Engineer: The target is a MaoC-like domain-containing protein from Solirubrobacterales.

Target sequence: MTTGWRAFPEVTHVIGRTEIDRYAELSGDYNPLHMDPEYAEATSFGSVIAHGPIGLQTLFEAVSTWMGGDGVPAGVRIDVIYRGPVRIGDAVTCRAEDVSDHAGDLVVQARCTNQDGGEVLQGLVVVPRHLAPRAD

Starting minibinder: MFSKFLEVHFEALEIFKEYIKESGSYDFPVDADILDDEKKLNKFQLKVLKKLQKLFSENGMGDEPLKFFFKELKKIVEYNKR

Co-folded model of the target and the binder:
């Protein structure tokens, strides 16, 4: 039973070119799949896609917000499965599909989707009992 | 503006970029187990690890965001090996 716990938030980020350019500059990852529209159009993706961490931000911000806004504290586990690409202009939304109580540890099955209902990633978030965010 | 997750991630990339600039090498052990076995690091690499740990801790980021940063860093390191 999850009665008494803070509801997992719904968080949306709109992904822009600035995130891709900044990531490339800092990481040195100038793979044309991320950088070159003509190259990317020829791939099975059909357009430029974002570097992985850019899509992941939405899950982590949802968890951070859920935990009180100060980040993801030590002891929280997050397992991620990438399901699909993130494109420039996508609105990526993270929401909980399920929240369950396992001996007081909270387990959230989170899903991030784009504006077309396309799946971006799944996250399994496990919060130990002593860190679990209470409803206010 | 960037999310807090991305801002920290970008700052961590800046720290690693300075490591490359100063060392001339992409030789950095980036496995998740590095957090448990600092003996694998030379003094320079250990200094970088401590800066990263401090950055994530100061921003309320526990082990999971740092581990994900190392997973991405591994891709960068492997891409740049010849």
């Amino acid at each position: 039973m999850t009665t008494g716990w803070r509801a997992f938030p719904e968080v949306t980020h709109v992904i822009g070119r600035t995130e891709i350019d900044r990531y490339a500059e800092l990481s040195g990852d100038y793979n044309p799949l991320h950088m070159d529209p003509e190259y990317a159009e020829a791939t099975s993706f059909g357009s430029v896609i974002a570097h992985g961490p850019i899509g992941l931000q939405t899950l982590f911000e949802a968890v951070s917000t859920w935990m009180g806004g100060d980040g993801v504290p030590a002891g929280v586990r997050i397992d991620v499965i990438y399901r699909g690409p993130v494109r420039i202009g996508d609105a990526v939304t993270c929401r909980a599909e399920d929240v369950s109580d396992h001996a007081g540890d909270l387990v959230v099955q989170a899903r991030c989707t784009n504006q077309d209902g396309g799946e971006v990633l799944q996250g399994l978030v496990v919060v130990p009992r002593h860190l679990a965010p209470r409803a206010d | 503006m960037f999310s807090k997750f991305l801002e920290v991630h970008f700052e961590a990339l800046e720290i690693f970029k300075e490591y490359i600039k100063e060392s001339g090498s992409y030789d950095f052990p980036v496995d998740a187990d590095i957090l448990d076995d600092e003996k694998k690091l030379n003094k320079f690499q250990l200094k970088v690890l401590k800066k990263l740990q401090k950055l994530f801790s100061e921003n309320g980021m526990g082990d999971e965001p740092l581990k994900f940063f190392f997973k991405e860093l591994k891709k960068i390191v492997e891409y740049n090996k010849r």

Analyst: Every structure and outcome here is a computed prediction, and none has been checked by experiment.

Engineer: The first step mutates the binder with F5→P, F10→Q, E64→Q and F68→T. What happens?

Analyst: Computed binding drops sharply, and the binder has no reliable placement. In the starting design, F5 and F10 of helix 1 cover target L56, Q57 and F60, and R22, Y23 and L26, respectively. In helix 3, E64 meets target R77, and F68 covers L56, F60, I78 and V80. Removing three aromatic rings probably sacrifices much of the hydrophobic contact.

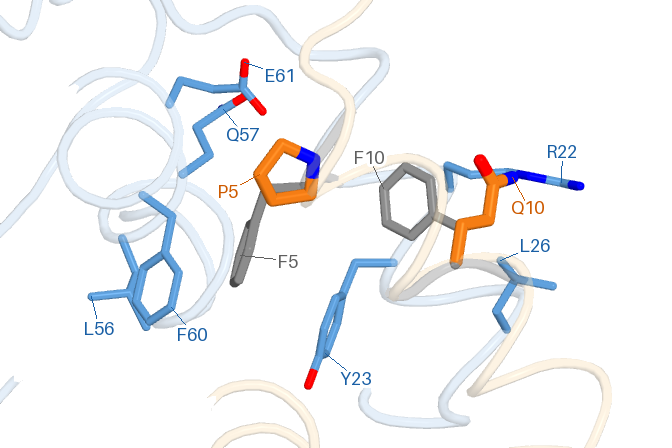
F5→P and F10→Q laid onto the earlier pose near target R22, Y23, L56 and F60, with old side chains gray, new ones orange and target residues blue. Here and below, any dashes link polar atoms that lie close in one sampled model; only those that persist from model to model count as bonds in the text.

Engineer: What about S3→N, K4→T, F5→L and E14→L?

Analyst: This is a far poorer predicted binder, again without a dependable pose. In the baseline, loop residue S3 hydrogen-bonds to target Q57, the K4 and F5 backbones bond to target E61, and E14 forms a salt bridge with target R22. Leucine cannot supply that charge or match F5's ring, though the individual effects are unknown.

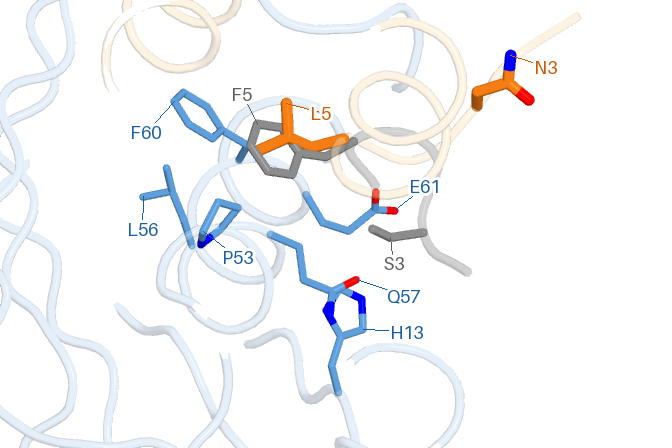
F5→L and S3→N beside target L56, Q57, F60 and E61.

Engineer: And I34→G with I76→V?

Analyst: Computed binding goes up, making this the baseline. Loop position 34 has no lasting target contact either way. In helix 3, I76 touches target S27, while valine meets both S27 and Y23. Binder E72 gains a hydrogen bond to target Y82, though K17 loses one to E25. The smaller side chain may let the helix settle better, but the glycine could also contribute.

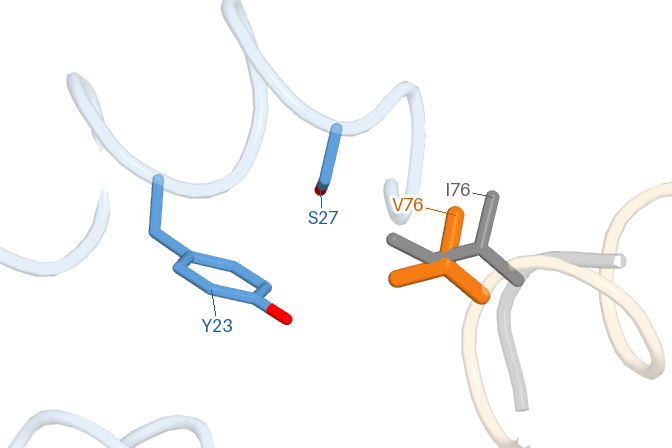
I76→V beside target Y23 and S27.

Engineer: How do E64→L and N80→L fare?

Analyst: They are predicted to diminish binding greatly, and the pose moves. Binder E64 lies against target R77 and I78 and hydrogen-bonds to the I78 backbone; leucine keeps only the I78 packing. Binder N80, in helix 3, grazes target S27 and G28, whereas leucine makes no stable contact. Both sites may need polar groups.

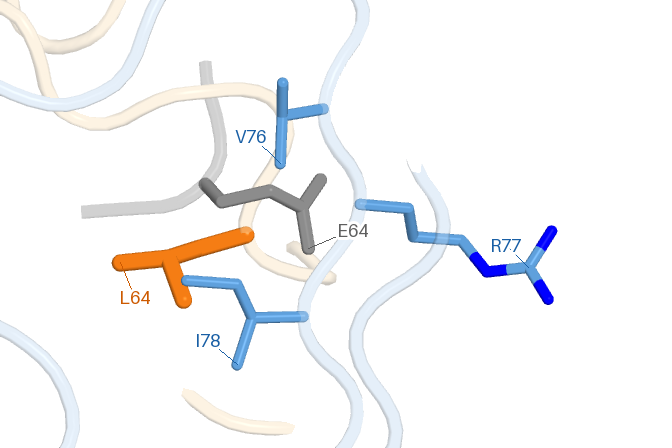
E64→L beside target V76, R77 and I78.

Engineer: Next come F2→I, G60→I, E64→G and F68→S.

Analyst: Computed binding goes down. In the binder's opening loop, F2 rests on target T18, E19 and R22, a contact isoleucine fails to hold. Loop residue I60 keeps glycine's backbone bond to target V72 and adds packing on G71 and V72. But G64 and S68 only skim the target, and the lost packing probably outweighs that addition.

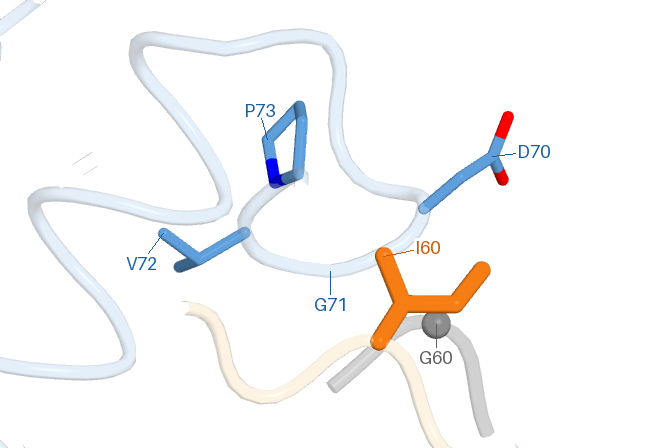
G60→I beside target G71, V72 and P73.

Engineer: What do F2→Y, F5→P, L6→Y and F68→L do?

Analyst: They make a much poorer predicted binder. In helix 1, Y6 keeps leucine's contacts with target I54 and Q57 and adds hydrogen bonds to I54 and T58. Y2 bonds to target E19 but leaves T18 and R22. P5, lacking an amide hydrogen, loses the backbone bond to target E61, along with L56 and Q57 packing, and L68 retains only target F60. The new polar contacts apparently cannot replace the aromatic ones.

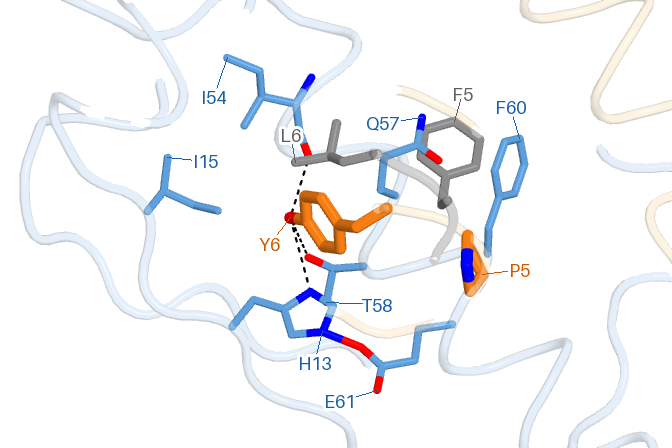
L6→Y and F5→P near target I54, Q57, T58, F60 and E61.

Engineer: And F10→A, L13→F, E64→Q and F68→P?

Analyst: Computed binding falls steeply as the binder shifts position. In helix 1, A10 loses target R22 and Y23, while F13 trades leucine's contacts with Y23 and L26 for D29. Q64 loses the bond to target I78, and P68 keeps V80 and adds Y82 but abandons L56, F60 and I78. Proline may also distort helix 3.

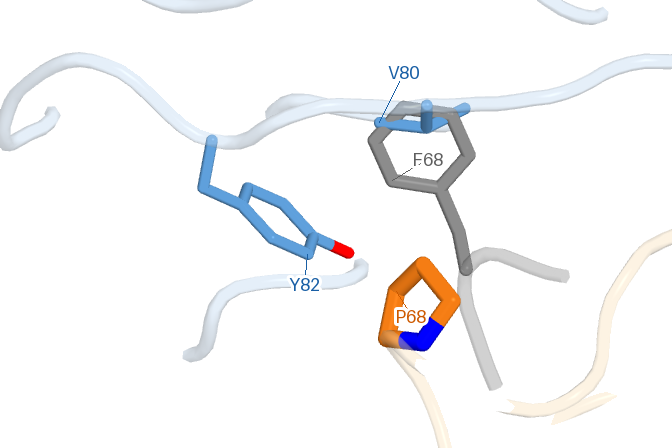
F68→P near target V80 and Y82, with the old binder laid onto the new pose.

Engineer: What follows from S3→Y and H9→I?

Analyst: The pair is predicted to diminish binding severely. Y3 gives up serine's hydrogen bond to target Q57 and lies across F60, E61, S64 and G71. In helix 1, H9 packs against target Y23 and P53, whereas isoleucine just brushes Y23. Binder F2 also leaves target T18 and E19, so the bulky tyrosine may displace the opening loop.

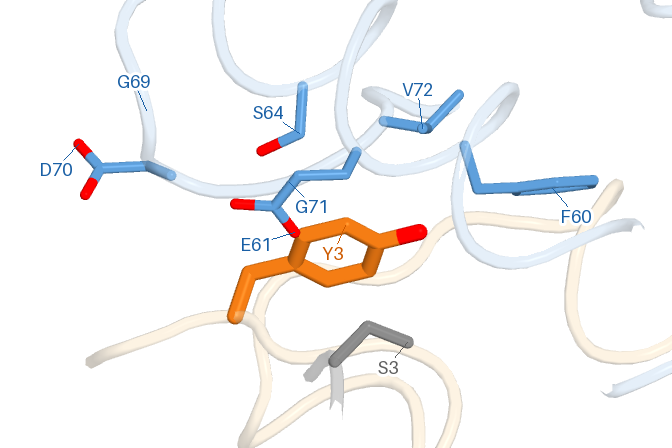
S3→Y near target F60, E61, S64 and G71, with the old binder laid onto the new pose.

Engineer: How about G62→Y and N80→H?

Analyst: This is a better predicted binder and becomes the baseline. Loop residue Y62 keeps glycine's backbone bond to target V72 and adds packing on P73 and A74, while neighboring binder D63 gains a bond to the target's G75 backbone. H80 turns asparagine's glancing contact into a hydrogen bond to the target's S27 backbone and packing on G28. Either mutation could help by engaging the surface more fully.

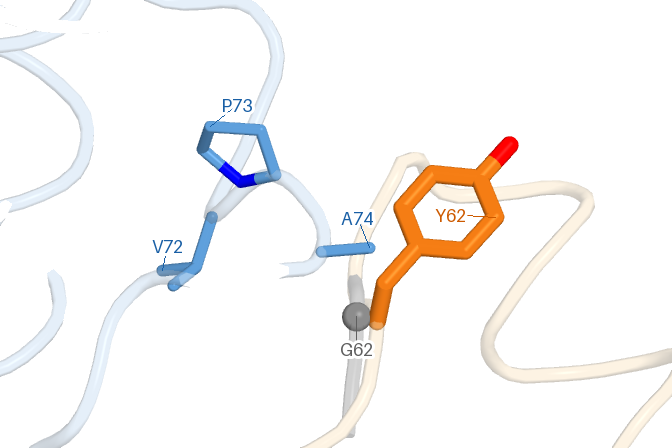
G62→Y beside target V72, P73 and A74.

Engineer: Then F2→Y with Q45→S?

Analyst: Computed binding declines. Position 45, in helix 2, has no persistent target contact before or after. Y2 keeps target T18 and E19 but loses R22, and the binder's K4 and F5 backbones release target E61. The added hydroxyl may unsettle this end of the binder, though an indirect effect of S45 remains possible.

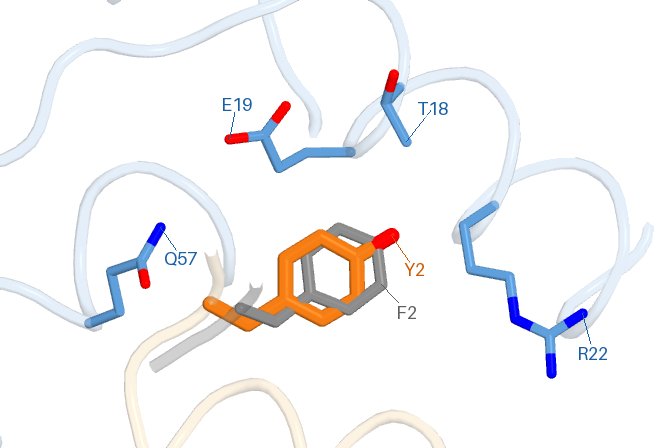
F2→Y beside target T18, E19 and R22.

Engineer: What about F2→Y, H9→M, F68→Q and H80→N?

Analyst: Together they give a poorer predicted binder. M9 preserves histidine's contact with target P53, but Y2 holds only E19, and N80 loses the bond to S27. Q68 keeps target L56 and F60 while losing I78 and V80; a polar amide seems a weak substitute for a ring on this hydrophobic patch.

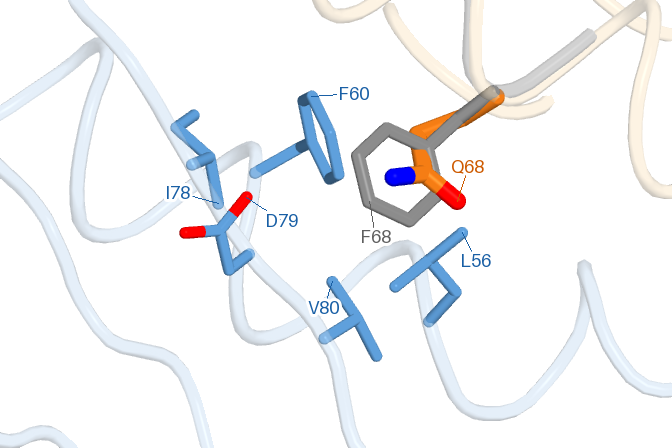
F68→Q beside target L56, F60, I78 and V80.

Engineer: And F5→W, H9→V, D63→E and R82→Q?

Analyst: These are predicted to boost binding, and all four enter the baseline. W5 keeps phenylalanine's packing on target L56, Q57 and F60, extends to P53, and hydrogen-bonds to the P53 backbone, as an indole NH can. V9 touches target Y23 instead of P53, perhaps making room for the larger ring. E63 retains aspartate's contacts with target A74 and G75, and the binder's last residue stays out of regular contact. The gain comes despite binder Y62 losing its hold on target V72 through A74. Tryptophan is a plausible cause, but it is not tested alone.

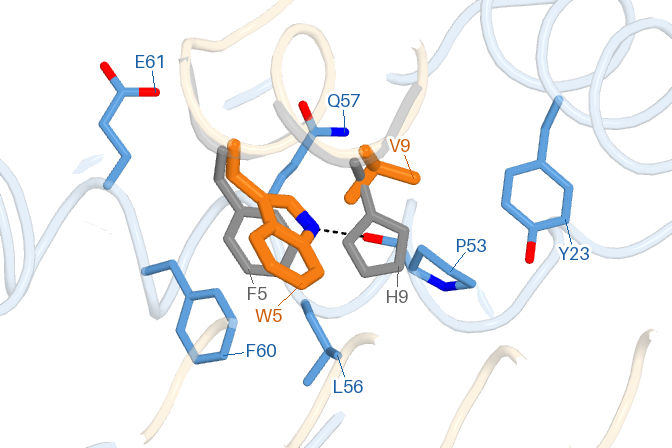
F5→W and H9→V near target Y23, P53, L56, Q57 and F60.

Engineer: What comes of K4→R, E14→F, E63→D and E72→D?

Analyst: Computed binding goes down. Where lysine only grazes, R4 bonds to the backbone of target G69 and D70. However, F14 keeps target L26 but forfeits the R22 salt bridge, D63 loses the bond to G75, and D72, in helix 3, loses G52 and the bond to Y82. Both charge and reach may matter at these acidic positions.

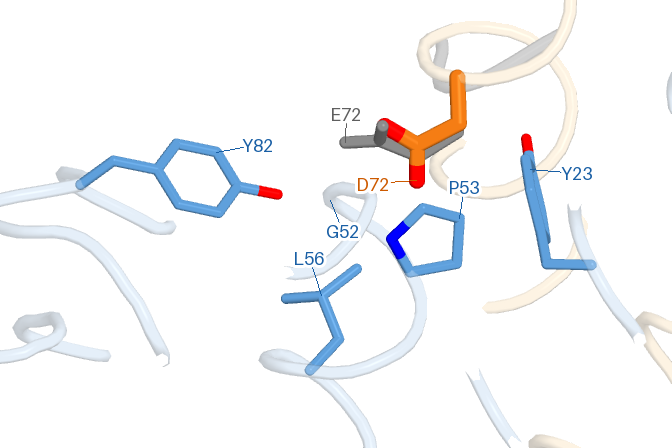
E72→D near target G52, P53 and Y82.

Engineer: Now F2→Y, Y62→L, F68→E and H80→N?

Analyst: The result is a poorer predicted binder. L62 restores the contacts with target V72 through A74, and N80 bonds to the target's S27 backbone in place of histidine's current partner, G28. But Y2 again holds only target E19, and E68 loses I78 while placing a charge against L56, F60 and V80, which is probably costly.

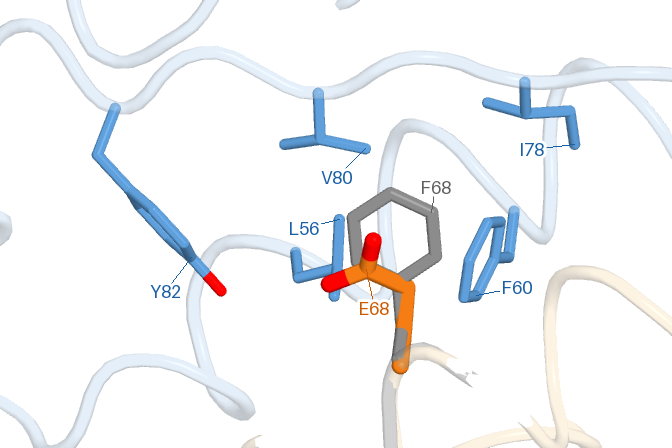
F68→E beside target L56, F60, I78 and V80.

Engineer: How do F2→N and L6→I compare with the baseline?

Analyst: They are predicted to diminish binding. N2 makes only faint contact where phenylalanine covers target T18, E19 and R22. I6 keeps target I54 and Q57 but swaps E19 for P53, on which binder W5 no longer packs. Losing the ring may matter, as may the branched isoleucine crowding its neighbor.

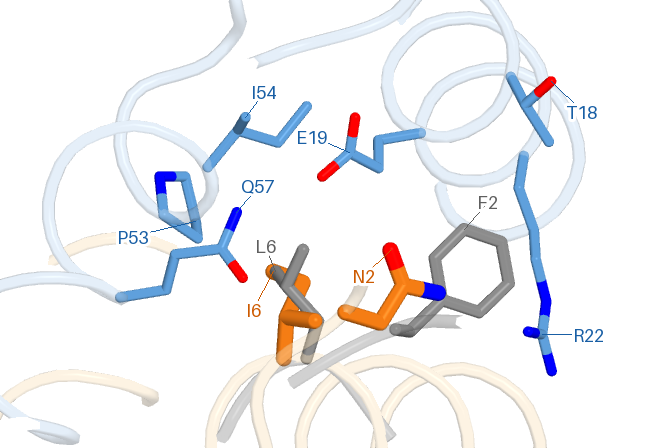
L6→I and F2→N near target E19, R22, P53, I54 and Q57.

Engineer: And E64→D with E72→D?

Analyst: Computed binding decreases. D64 keeps the bond to the target's I78 backbone and gains a salt bridge with R77, but loses packing on I78. D72 still touches target G52 and P53 but loses the Y82 hydrogen bond. Both mutations preserve charge, which suggests that glutamate's extra length matters at one or both sites.

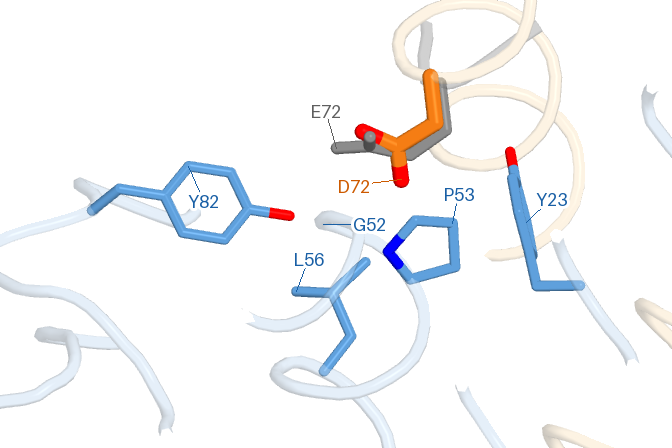
E72→D beside target G52, P53 and Y82.

Engineer: Which design comes out best overall?

Analyst: The one carrying F5→W, H9→V, I34→G, G62→Y, D63→E, I76→V, N80→H and R82→Q. It is a far better predicted binder than the start, with a confidently modelled interface.

Final sequence: MFSKWLEVVFEALEIFKEYIKESGSYDFPVDADGLDDEKKLNKFQLKVLKKLQKLFSENGMYEEPLKFFFKELKKVVEYHKQ

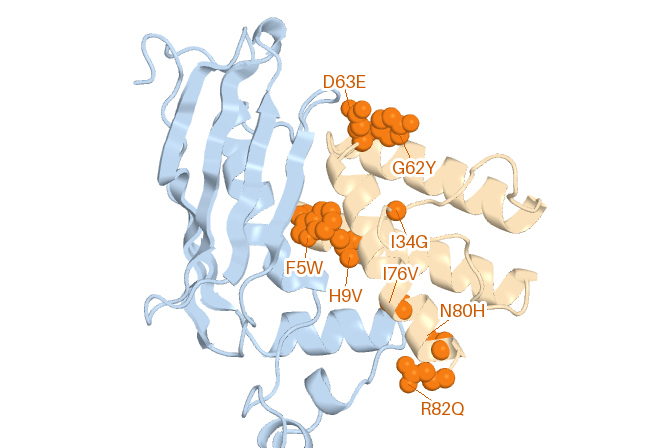
The whole final complex, with the target pale blue, the binder pale orange and the side chains that differ from the start as orange spheres.

Engineer: So what does this target want from a binder?

Analyst: The predictions favor large aromatics, binder W5 and F68, on the hydrophobic surface formed by target P53, L56, F60, I78 and V80. Binder F2, L6, F10 and L13 cover the target's helical face from T18 to S27, with compact valines at 9 and 76 beside target Y23.

Around that packing, they favor polar groups with the right reach: binder S3 to target Q57, E14 to R22, E72 to Y82, and E63, E64 and H80 to the backbones of G75, I78 and G28. Binder G60 adds a backbone bond to target V72.

They disfavor designs that replace F2 or F68, put proline in the contacting helices, add bulk at position 3, or shorten E72, even when new contacts appear elsewhere. Since every step combines mutations, these preferences are inferences about the individual positions.